The binder covers a broad patch of the ribosome maturation factor RimM, made up of an exposed strand edge, a neighboring stretch of nonpolar and acidic side chains, and the segment near the target's C terminus. It lays a short N-terminal strand along that edge and rests its first and third helices on the rest of the patch. No assay lies behind what follows: the structures are predicted, and each outcome is a computed judgment of the interface.

Target sequence: MAAKDMVVIGEVVKPHGIRGEFSVENHADSPSLYAPGGKLWLRPAKGADRVVEILTSRPHQGRMLLTIKGVADRDAAEALRGCQVLVRAEDLPELDDDEIYLHEIVGFDVVLPGGEPVGVLEGFMDLPGQDVWVIRGEGGREILLPATEETVPEIDATARRIVIDPPQGLLELSQPGE

Starting binder, which is the first working design: SNQGKYNRKGFTDEEVIETHKAAMKAFAEKVGDKKAKRMVYDFFKAAEGLTREEFKKAFEEFLKEYKAYLKELAAQ

Predicted structure:
């Protein structure tokens, strides 16, 4: 596995104006990721990621307007349309003590409070809020867990283990692997 | 959030309720059975206005009924 993991934080939507500014649909909670002087990676539909330096950024109508070094007219900005915007995982802001990045816990073993194995955290549902966890259980069963502080009482990053306390009956609803 | 964060400290009562609803809605869609979907939506309607604790209790009772139906469905 590569030493650098990349995290998508947005997508380039369209040029803005004629001087190289472009609009980004932003998925990040932290505006510091778009701070002037910082770096972003742009991933086109085809081709290699391109590291870029942010020159200016400002919020505009629910999106972010950016300029980057070397992109100074509308044609250059238009060439960026549809690129994903990424940062390195290591460059994400430090979280409060009561928060953890979801990408860090994919692949952790999932157990009940007494230690009985349940499965492996496979991912999360991609809808408003990322509070429904997808756990792959024995026999390929898919478990859809509503993840709250009560249903997920412990996450141990050192042991790579998640303790869950699911609503009674929920594990018995699981479907065989999709 | 779009950074994919999990807040371990706490959720509001509404967040807890809506997260449980989202999981059941997603599960019912995967089952695909018309009655299974109706049972889930009828439960959501019946659960309107419940406190977090009332919802949790009602949800576990609902799961018993839902599991019984899925077991019946699988036997056909």
């Amino acid at each position: 596995m590569a030493a650098k993991d990349m995290v998508v934080i947005g997508e380039v939507v369209k040029p803005h104006g004629i001087r190289g500014e472009f609009s980004v649909e932003n998925h990040a909670d932290s505006p510091s990721l778009y701070a002037p002087g910082g770096k972003l990676w742009l991933r086109p539909a085809k081709g290699a990621d391109r590291v870029v330096e942010i020159l200016t950024s400002r919020p505009h109508q629910g999106r972010m307007l950016l300029t980057i070094k070397g992109v100074a007219d509308r044609d250059a900005a238009e060439a960026l349309r549809g690129c994903q915007v990424l940062v390195r995982a290591e460059d994400l802001p430090e979280l409060d003590d009561d928060e953890i990045y979801l990408h860090e816990i994919v692949g952790f073993d999932v157990v009940l409070p007494g230690g009985e194995p349940v499965g492996v955290l496979e991912g999360f549902m991609d809808l408003p809020g990322q509070d429904v966890w997808v756990i792959r259980g024995e026999g390929g069963r898919e478990i859809l867990l509503p993840a709250t502080e009560e249903t997920v009482p412990e996450i141990d990053a050192t042991a790579r283990r998640i303790v869950i306390d699911p609503p009674q009956g929920l594990l018995e609803l699981s479907q065989p692997g999709e | 959030s779009n950074q994919g964060k999990y807040n371990r400290k706490g959720f509001t009562d509404e967040e807890v309720i809506e997260t449980h609803k989202a999981a059941m809605k997603a599960f019912a869609e995967k089952v695909g059975d018309k009655k299974a979907k109706r049972m889930v939506y009828d439960f959501f309607k019946a659960a309107e206005g419940l406190t977090r604790e009332e919802f949790k209790k009602a949800f576990e009772e609902f799961l018993k009924e839902y599991k019984a139906y899925l077991k019946e469905l699988a036997a056909q």

## Variant 1: positions 5 and 63

Swapping binder lysine 5 to valine and leucine 63 to glutamine is computed to be strongly unfavorable. Val5 still touches target Leu95 and Tyr101 but cannot form lysine's salt bridge with target Glu99. Leu63 sits against target Gly169, Leu170 and Leu173, which the polar glutamine only grazes. Losing either the charge pair or the nonpolar packing could account for the result.

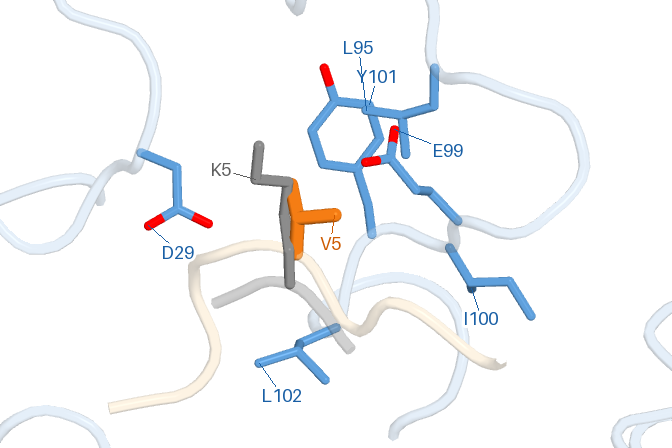
Binder lysine 5 to valine near target Asp29, Leu95, Glu99 and Tyr101, with the old side chain gray, the new one orange and target residues blue. These views use one predicted model apiece and draw its polar contacts as dashes; the text follows the consensus of the predictions, so the two can differ.

## Variant 2: positions 23, 53 and 60

Binder alanine 23 to valine, glutamate 53 to aspartate and glutamate 60 to asparagine are together predicted to be tolerated, with little net change. Val23, in the first helix, adds target Leu144 to alanine's contacts with Val132 and Pro146. Asp53 no longer sits by the like-charged target Glu150, while Asn60 gives up a hydrogen bond to the backbone of target Gln168. Gains and losses may cancel, and the working design stays as it is.

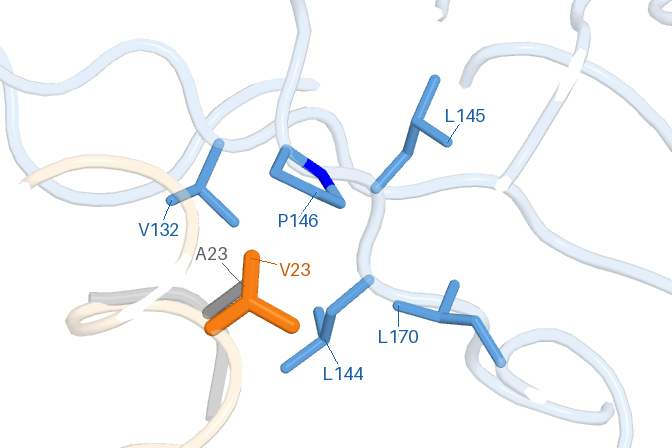
Binder alanine 23 to valine, with target Val132, Leu144 and Pro146.

## Variant 3: positions 10 and 20

Changing binder glycine 10 to arginine and histidine 20 to arginine is predicted to be severely damaging. The variant has no reliable placement on the target, so its contacts cannot be read. In the working design, Gly10 is a loop residue without a steady partner and His20 rests on target Pro146. Arginine might restrict the loop or suit the nonpolar proline poorly.

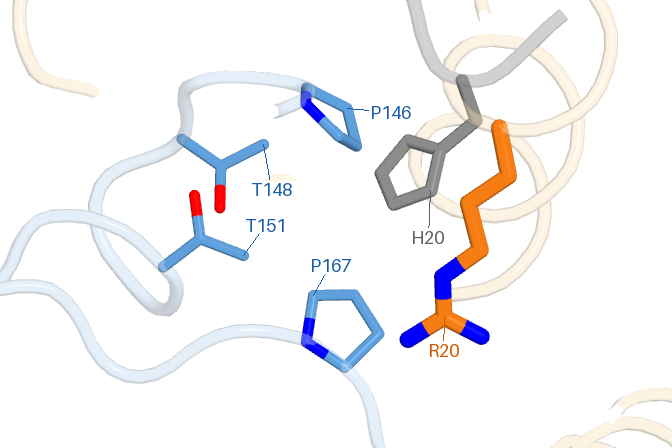
Binder histidine 20 to arginine, with target Pro146, Thr151 and Pro167.

## Variant 4: positions 16, 26 and 52

With binder valine 16 to glutamate, alanine 26 to serine and arginine 52 to lysine, the outcome is computed to be highly unfavorable. How this variant would dock is uncertain. Val16 and Ala26 originally touch target Thr148 and Met125, and Arg52 forms salt bridges with target Glu149 and Glu150. Lysine keeps that charge, so making two nonpolar contacts polar is a plausible, though unisolated, cause.

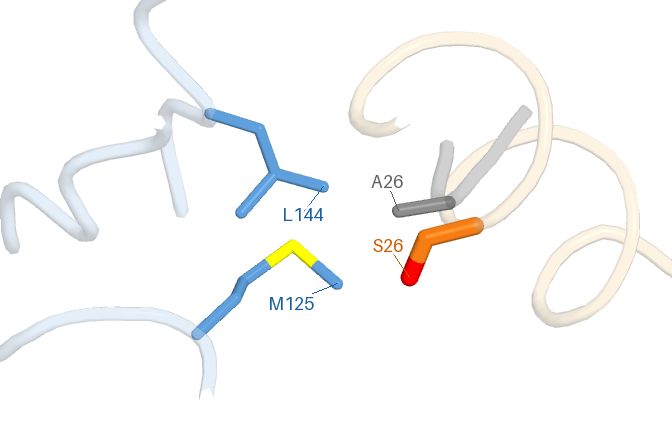
Binder alanine 26 to serine by target Met125 and Leu144, with the variant laid onto the earlier design's pose.

## Variant 5: positions 6, 20 and 59

Binder tyrosine 6 to phenylalanine, histidine 20 to valine and phenylalanine 59 to isoleucine are predicted to be very damaging in combination. No dependable complex emerges. Tyr6, on the binder's strand, lies among target Ile100, Leu102, Trp133, Ala147 and Ile155 and hydrogen-bonds to the backbone of Thr148, which phenylalanine's side chain cannot do. The other swaps remove rings that rest on target Pro146 and Pro167, and may matter as much.

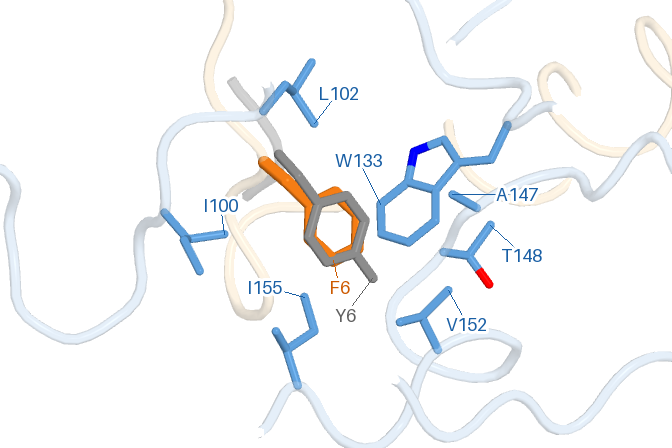
Binder tyrosine 6 to phenylalanine, with target Ile100, Leu102, Trp133, Thr148 and Ile155.

## Variant 6: positions 6, 8 and 30

The swaps of binder tyrosine 6 to threonine, arginine 8 to histidine and lysine 30 to methionine are computed to be unfavorable. The binder adopts a different pose, in which Thr6 and His8 have no steady partners and their backbone bonds to target Ile100 and Asp98 are gone. Met30 touches target Pro146 instead of pairing with Glu142. Threonine may be too small to anchor the strand, although all three positions lose their original contacts.

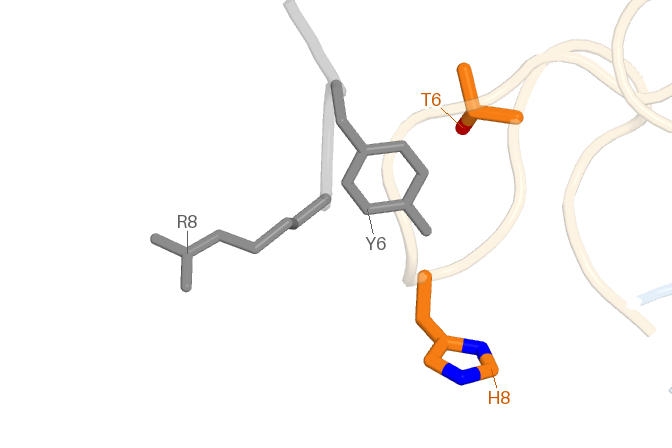
Binder tyrosine 6 to threonine and arginine 8 to histidine, with the old binder laid onto the new pose and no target residue near enough to draw.

## Variant 7: positions 3 and 23

Binder glutamine 3 to glutamate with alanine 23 to leucine is predicted to be damaging. Glu3 meets target Ile9 and His27, where glutamine makes only glancing contact, and Leu23 adds target Leu144 and Leu170. Elsewhere, binder Tyr6, Phe27 and Lys30 lose contact with target Ala147, Ser174 and Glu142, respectively. The last two losses also occur in tolerated variant 2, so the contacts give no clear explanation.

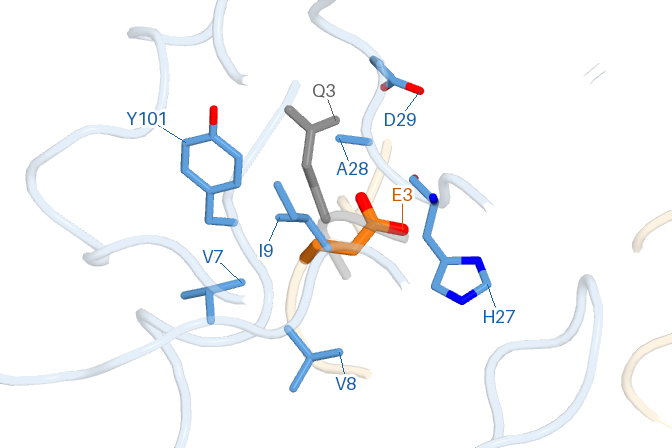
Binder glutamine 3 to glutamate, with target Ile9, His27, Ala28 and Asp29.

## Variant 8: positions 9, 59 and 60

Replacing three binder residues, lysine 9 to leucine, phenylalanine 59 to glycine and glutamate 60 to histidine, is computed to be sharply unfavorable. The prediction settles on no trustworthy arrangement. The original residues touch target Asp98, Pro167 and Gln168, respectively. Glycine removes the ring against the proline and tends to destabilize helices, making it a reasonable suspect.

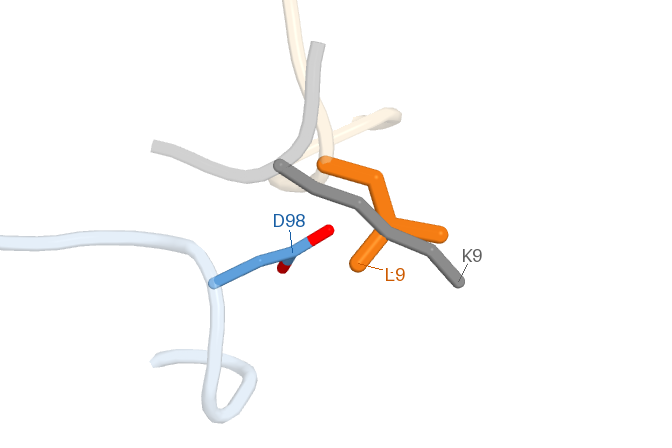
Binder lysine 9 to leucine beside target Asp98, with the variant laid onto the earlier design's pose.

## Variant 9: positions 11 and 24

Binder phenylalanine 11 to tyrosine and methionine 24 to leucine are predicted to be advantageous, and this variant becomes the working design. Tyr11 keeps the loop's contact with target Thr148 and makes a backbone hydrogen bond with target Glu149, whereas Leu24 loses methionine's contact with target Leu173. Binder Tyr6 also trades target Leu102 and Ala147 for packing and a hydrogen bond at Val152. The benefit may come from this resettling of the loop and strand, but neither swap is tested alone.

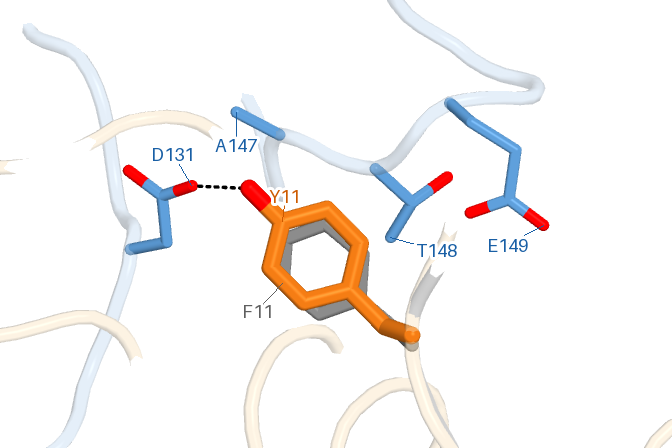
Binder phenylalanine 11 to tyrosine, with target Asp131, Thr148 and Glu149.

## Variant 10: positions 3, 52 and 53

Binder glutamine 3 to methionine, arginine 52 to tyrosine and glutamate 53 to isoleucine are predicted to be tolerated, about level with the working design, which is retained. Met3 gains contacts with target Ile9 and Ala28. Tyr52 replaces the salt bridges to target Glu149 and Glu150 with a hydrogen bond to Glu150, and Ile53 removes a negative charge near that residue. A positive charge at binder position 52 thus appears dispensable, at least in this combination.

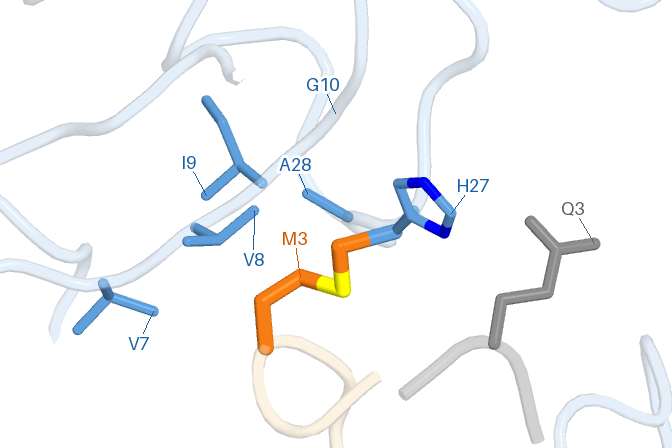
Binder glutamine 3 to methionine near target Ile9, His27 and Ala28, with the old binder laid onto the new pose.

## Variant 11: positions 5, 27 and 30

The combination of binder lysine 5 to leucine, phenylalanine 27 to leucine and lysine 30 to leucine is computed to be strongly unfavorable. The binder's position becomes uncertain. In the working design, Lys5 forms salt bridges with target Asp29 and Glu99, Lys30 forms one with target Glu142, and Phe27 lies against target Leu173 and Gln175. Leucine supplies neither the charges nor the broad ring, which probably costs contacts at several separate sites.

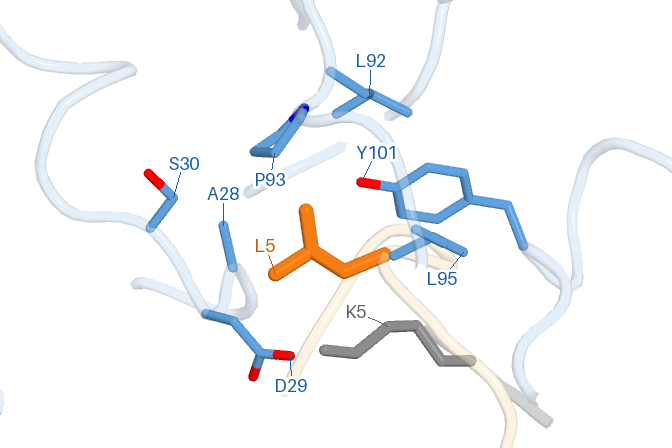
Binder lysine 5 to leucine near target Asp29, Leu95 and Tyr101, with the variant laid onto the earlier design's pose.

## Variant 12: positions 6, 20 and 38

Swapping binder tyrosine 6 to tryptophan, histidine 20 to phenylalanine and arginine 38 to glutamate is computed to be favorable, and all three are carried forward. Trp6 keeps the backbone pairing with target Ile100 and adds Leu102, Asp131 and Ala147 to its neighbors. It hydrogen-bonds to the backbone of target Ala147 instead of Thr148 and Val152. Phe20 extends from target Pro146 to Thr151 and Pro167, while position 38, in the second helix, has no steady contact before or after. The two larger rings likely fill their largely nonpolar sites better, though their shares cannot be separated.

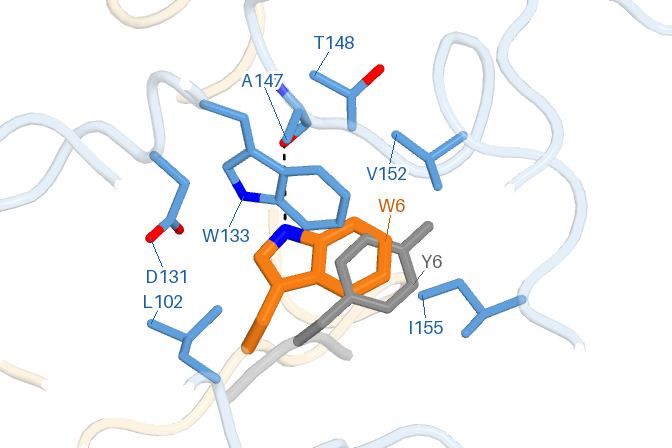
Binder tyrosine 6 to tryptophan, with target Leu102, Asp131, Trp133, Ala147, Val152 and Ile155.

## Variant 13: positions 4 and 7

Binder glycine 4 to methionine and asparagine 7 to glutamate are predicted to be severely damaging. The pose shifts, and Met4 only brushes target Ile100, without glycine's backbone bond to target Leu102. Glu7 loses asparagine's contact with target Glu99. Repulsion between these glutamates may unsettle the strand, and the losses reach the third helix, where binder Arg52 parts from target Glu150.

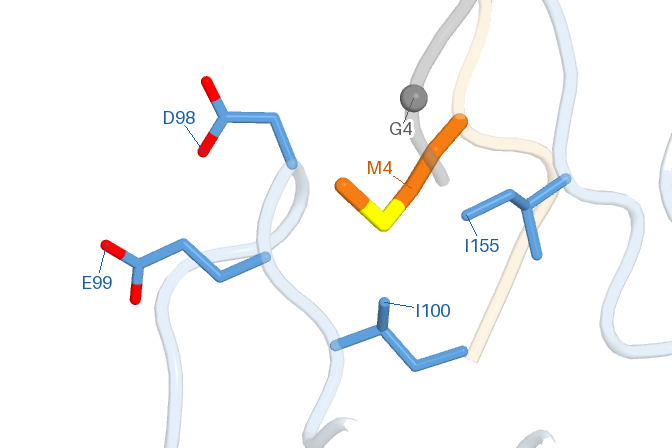
Binder glycine 4 to methionine near target Asp98, Glu99 and Ile100, with the old binder laid onto the new pose.

## Variant 14: positions 22, 63 and 67

For binder alanine 22 to arginine, leucine 63 to phenylalanine and lysine 67 to glutamate, the effect is computed to be highly unfavorable. Arg22 trades contact with target Gln130 for a salt bridge with Asp131, which binder Trp6 no longer touches. Phe63 misses target Leu170, and Glu67 all but loses lysine's contact with target Glu172. Poorer fit and charge repulsion at the third helix may outweigh the new salt bridge.

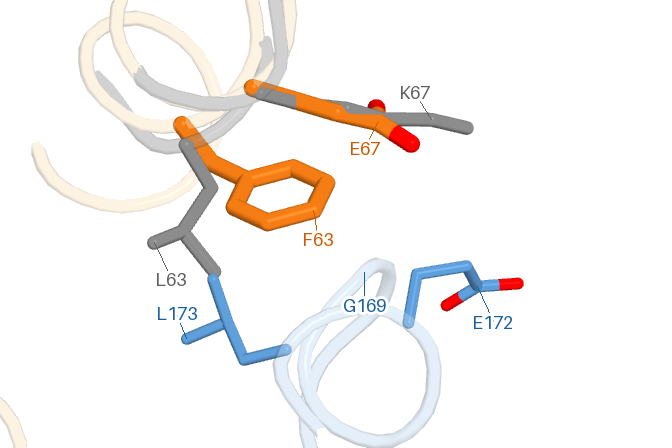
Binder leucine 63 to phenylalanine and lysine 67 to glutamate by target Gly169, Glu172 and Leu173, with the old binder laid onto the new pose.

## Variant 15: positions 5, 11 and 60

Changing binder lysine 5 to arginine, tyrosine 11 to glutamate and glutamate 60 to tyrosine is predicted to be damaging. Arg5 forms salt bridges with target Asp29 and Glu99, which lysine lacks in the current working design. Glu11, however, gives up tyrosine's present hydrogen bond to target Asp131 and sits near the like-charged Glu149. Tyr60 still bonds to target Gln168 but leaves Pro167. Binder Trp6 and Arg8 also lose hydrogen bonds to target Ala147 and Asp98, suggesting a loosened strand.

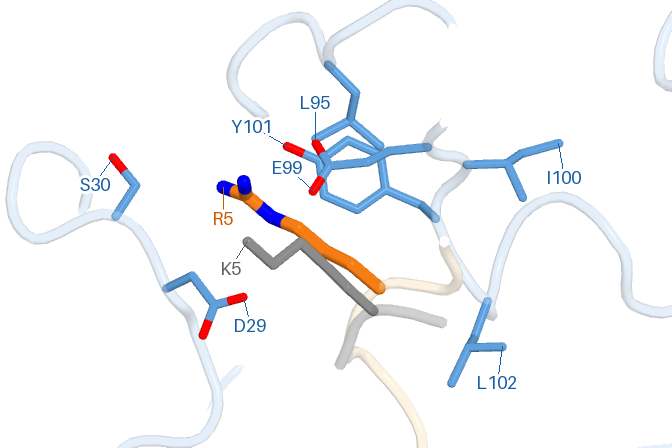
Binder lysine 5 to arginine, with target Asp29, Leu95, Glu99 and Tyr101.

## Variant 16: positions 4, 20 and 67

Binder glycine 4 to tyrosine, phenylalanine 20 to histidine and lysine 67 to leucine are computed to be unfavorable together. Tyr4 preserves the backbone bond to target Leu102 and adds neighbors including Ile9, His27 and Tyr101, while Leu67 adds target Gly169 and Leu173. His20 keeps only target Pro146, losing Thr151 and Pro167. That loss may be the cost, consistent with variant 12, although the swap is again not isolated.

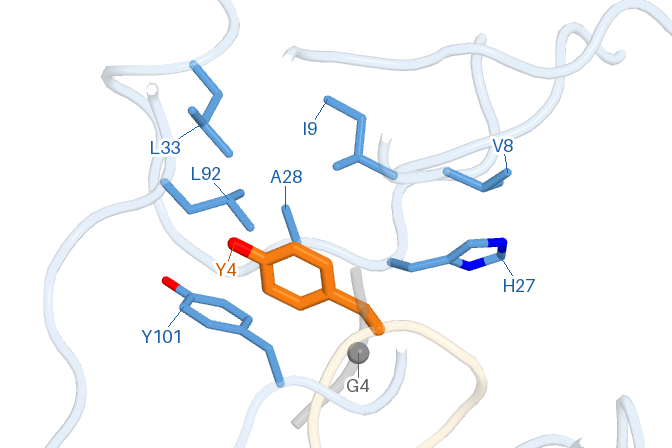
Binder glycine 4 to tyrosine, with target Ile9, His27, Ala28, Leu92 and Tyr101.

## What the predictions favor

The best design overall is variant 12, which carries Trp6, Tyr11, Phe20, Leu24 and Glu38. Its modelled interface is confident and is computed to be far more favorable than that of the starting binder.

Final binder: SNQGKWNRKGYTDEEVIETFKAALKAFAEKVGDKKAKEMVYDFFKAAEGLTREEFKKAFEEFLKEYKAYLKELAAQ

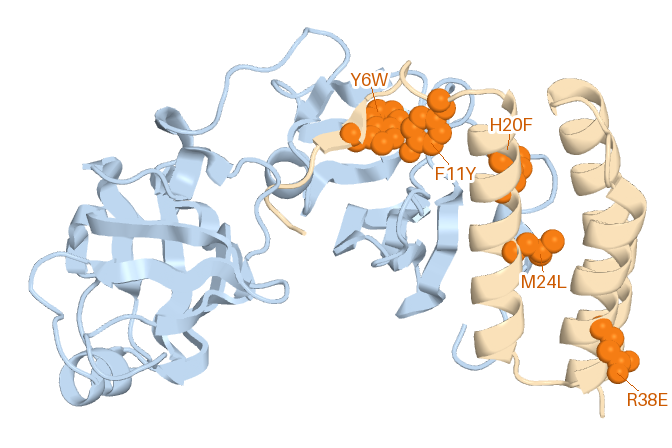
The whole final complex, with the target pale blue, the binder pale orange and the side chains that differ from the start as orange spheres.

Because swaps come in groups, preferences at single positions are inferences. The predictions favor a strand whose residues 4, 6 and 8 pair by backbone bonds with target Leu102, Ile100 and Asp98. Binder position 6 suits a large aromatic side chain that can donate a hydrogen bond, with tryptophan beside target Trp133 in the best design. Tyrosine suits the loop at binder position 11.

On the binder's helices, the predictions favor phenylalanines at 20 and 59 against target Pro146 and Pro167, and Phe27 and Leu63 against target Leu173. They also favor retaining compact nonpolar residues at binder positions 16, 23 and 26, and lysines at 5, 30 and 67 near the target's acidic side chains. Binder positions 52 and 53 appear more permissive.

They disfavor combinations that shrink the aromatic anchors, make nonpolar contacts polar, or put glutamate at binder positions 7, 11 or 67 beside target Glu99, Glu149 or Glu172. Added contacts alone do not ensure stronger predicted binding, particularly when established ones are lost.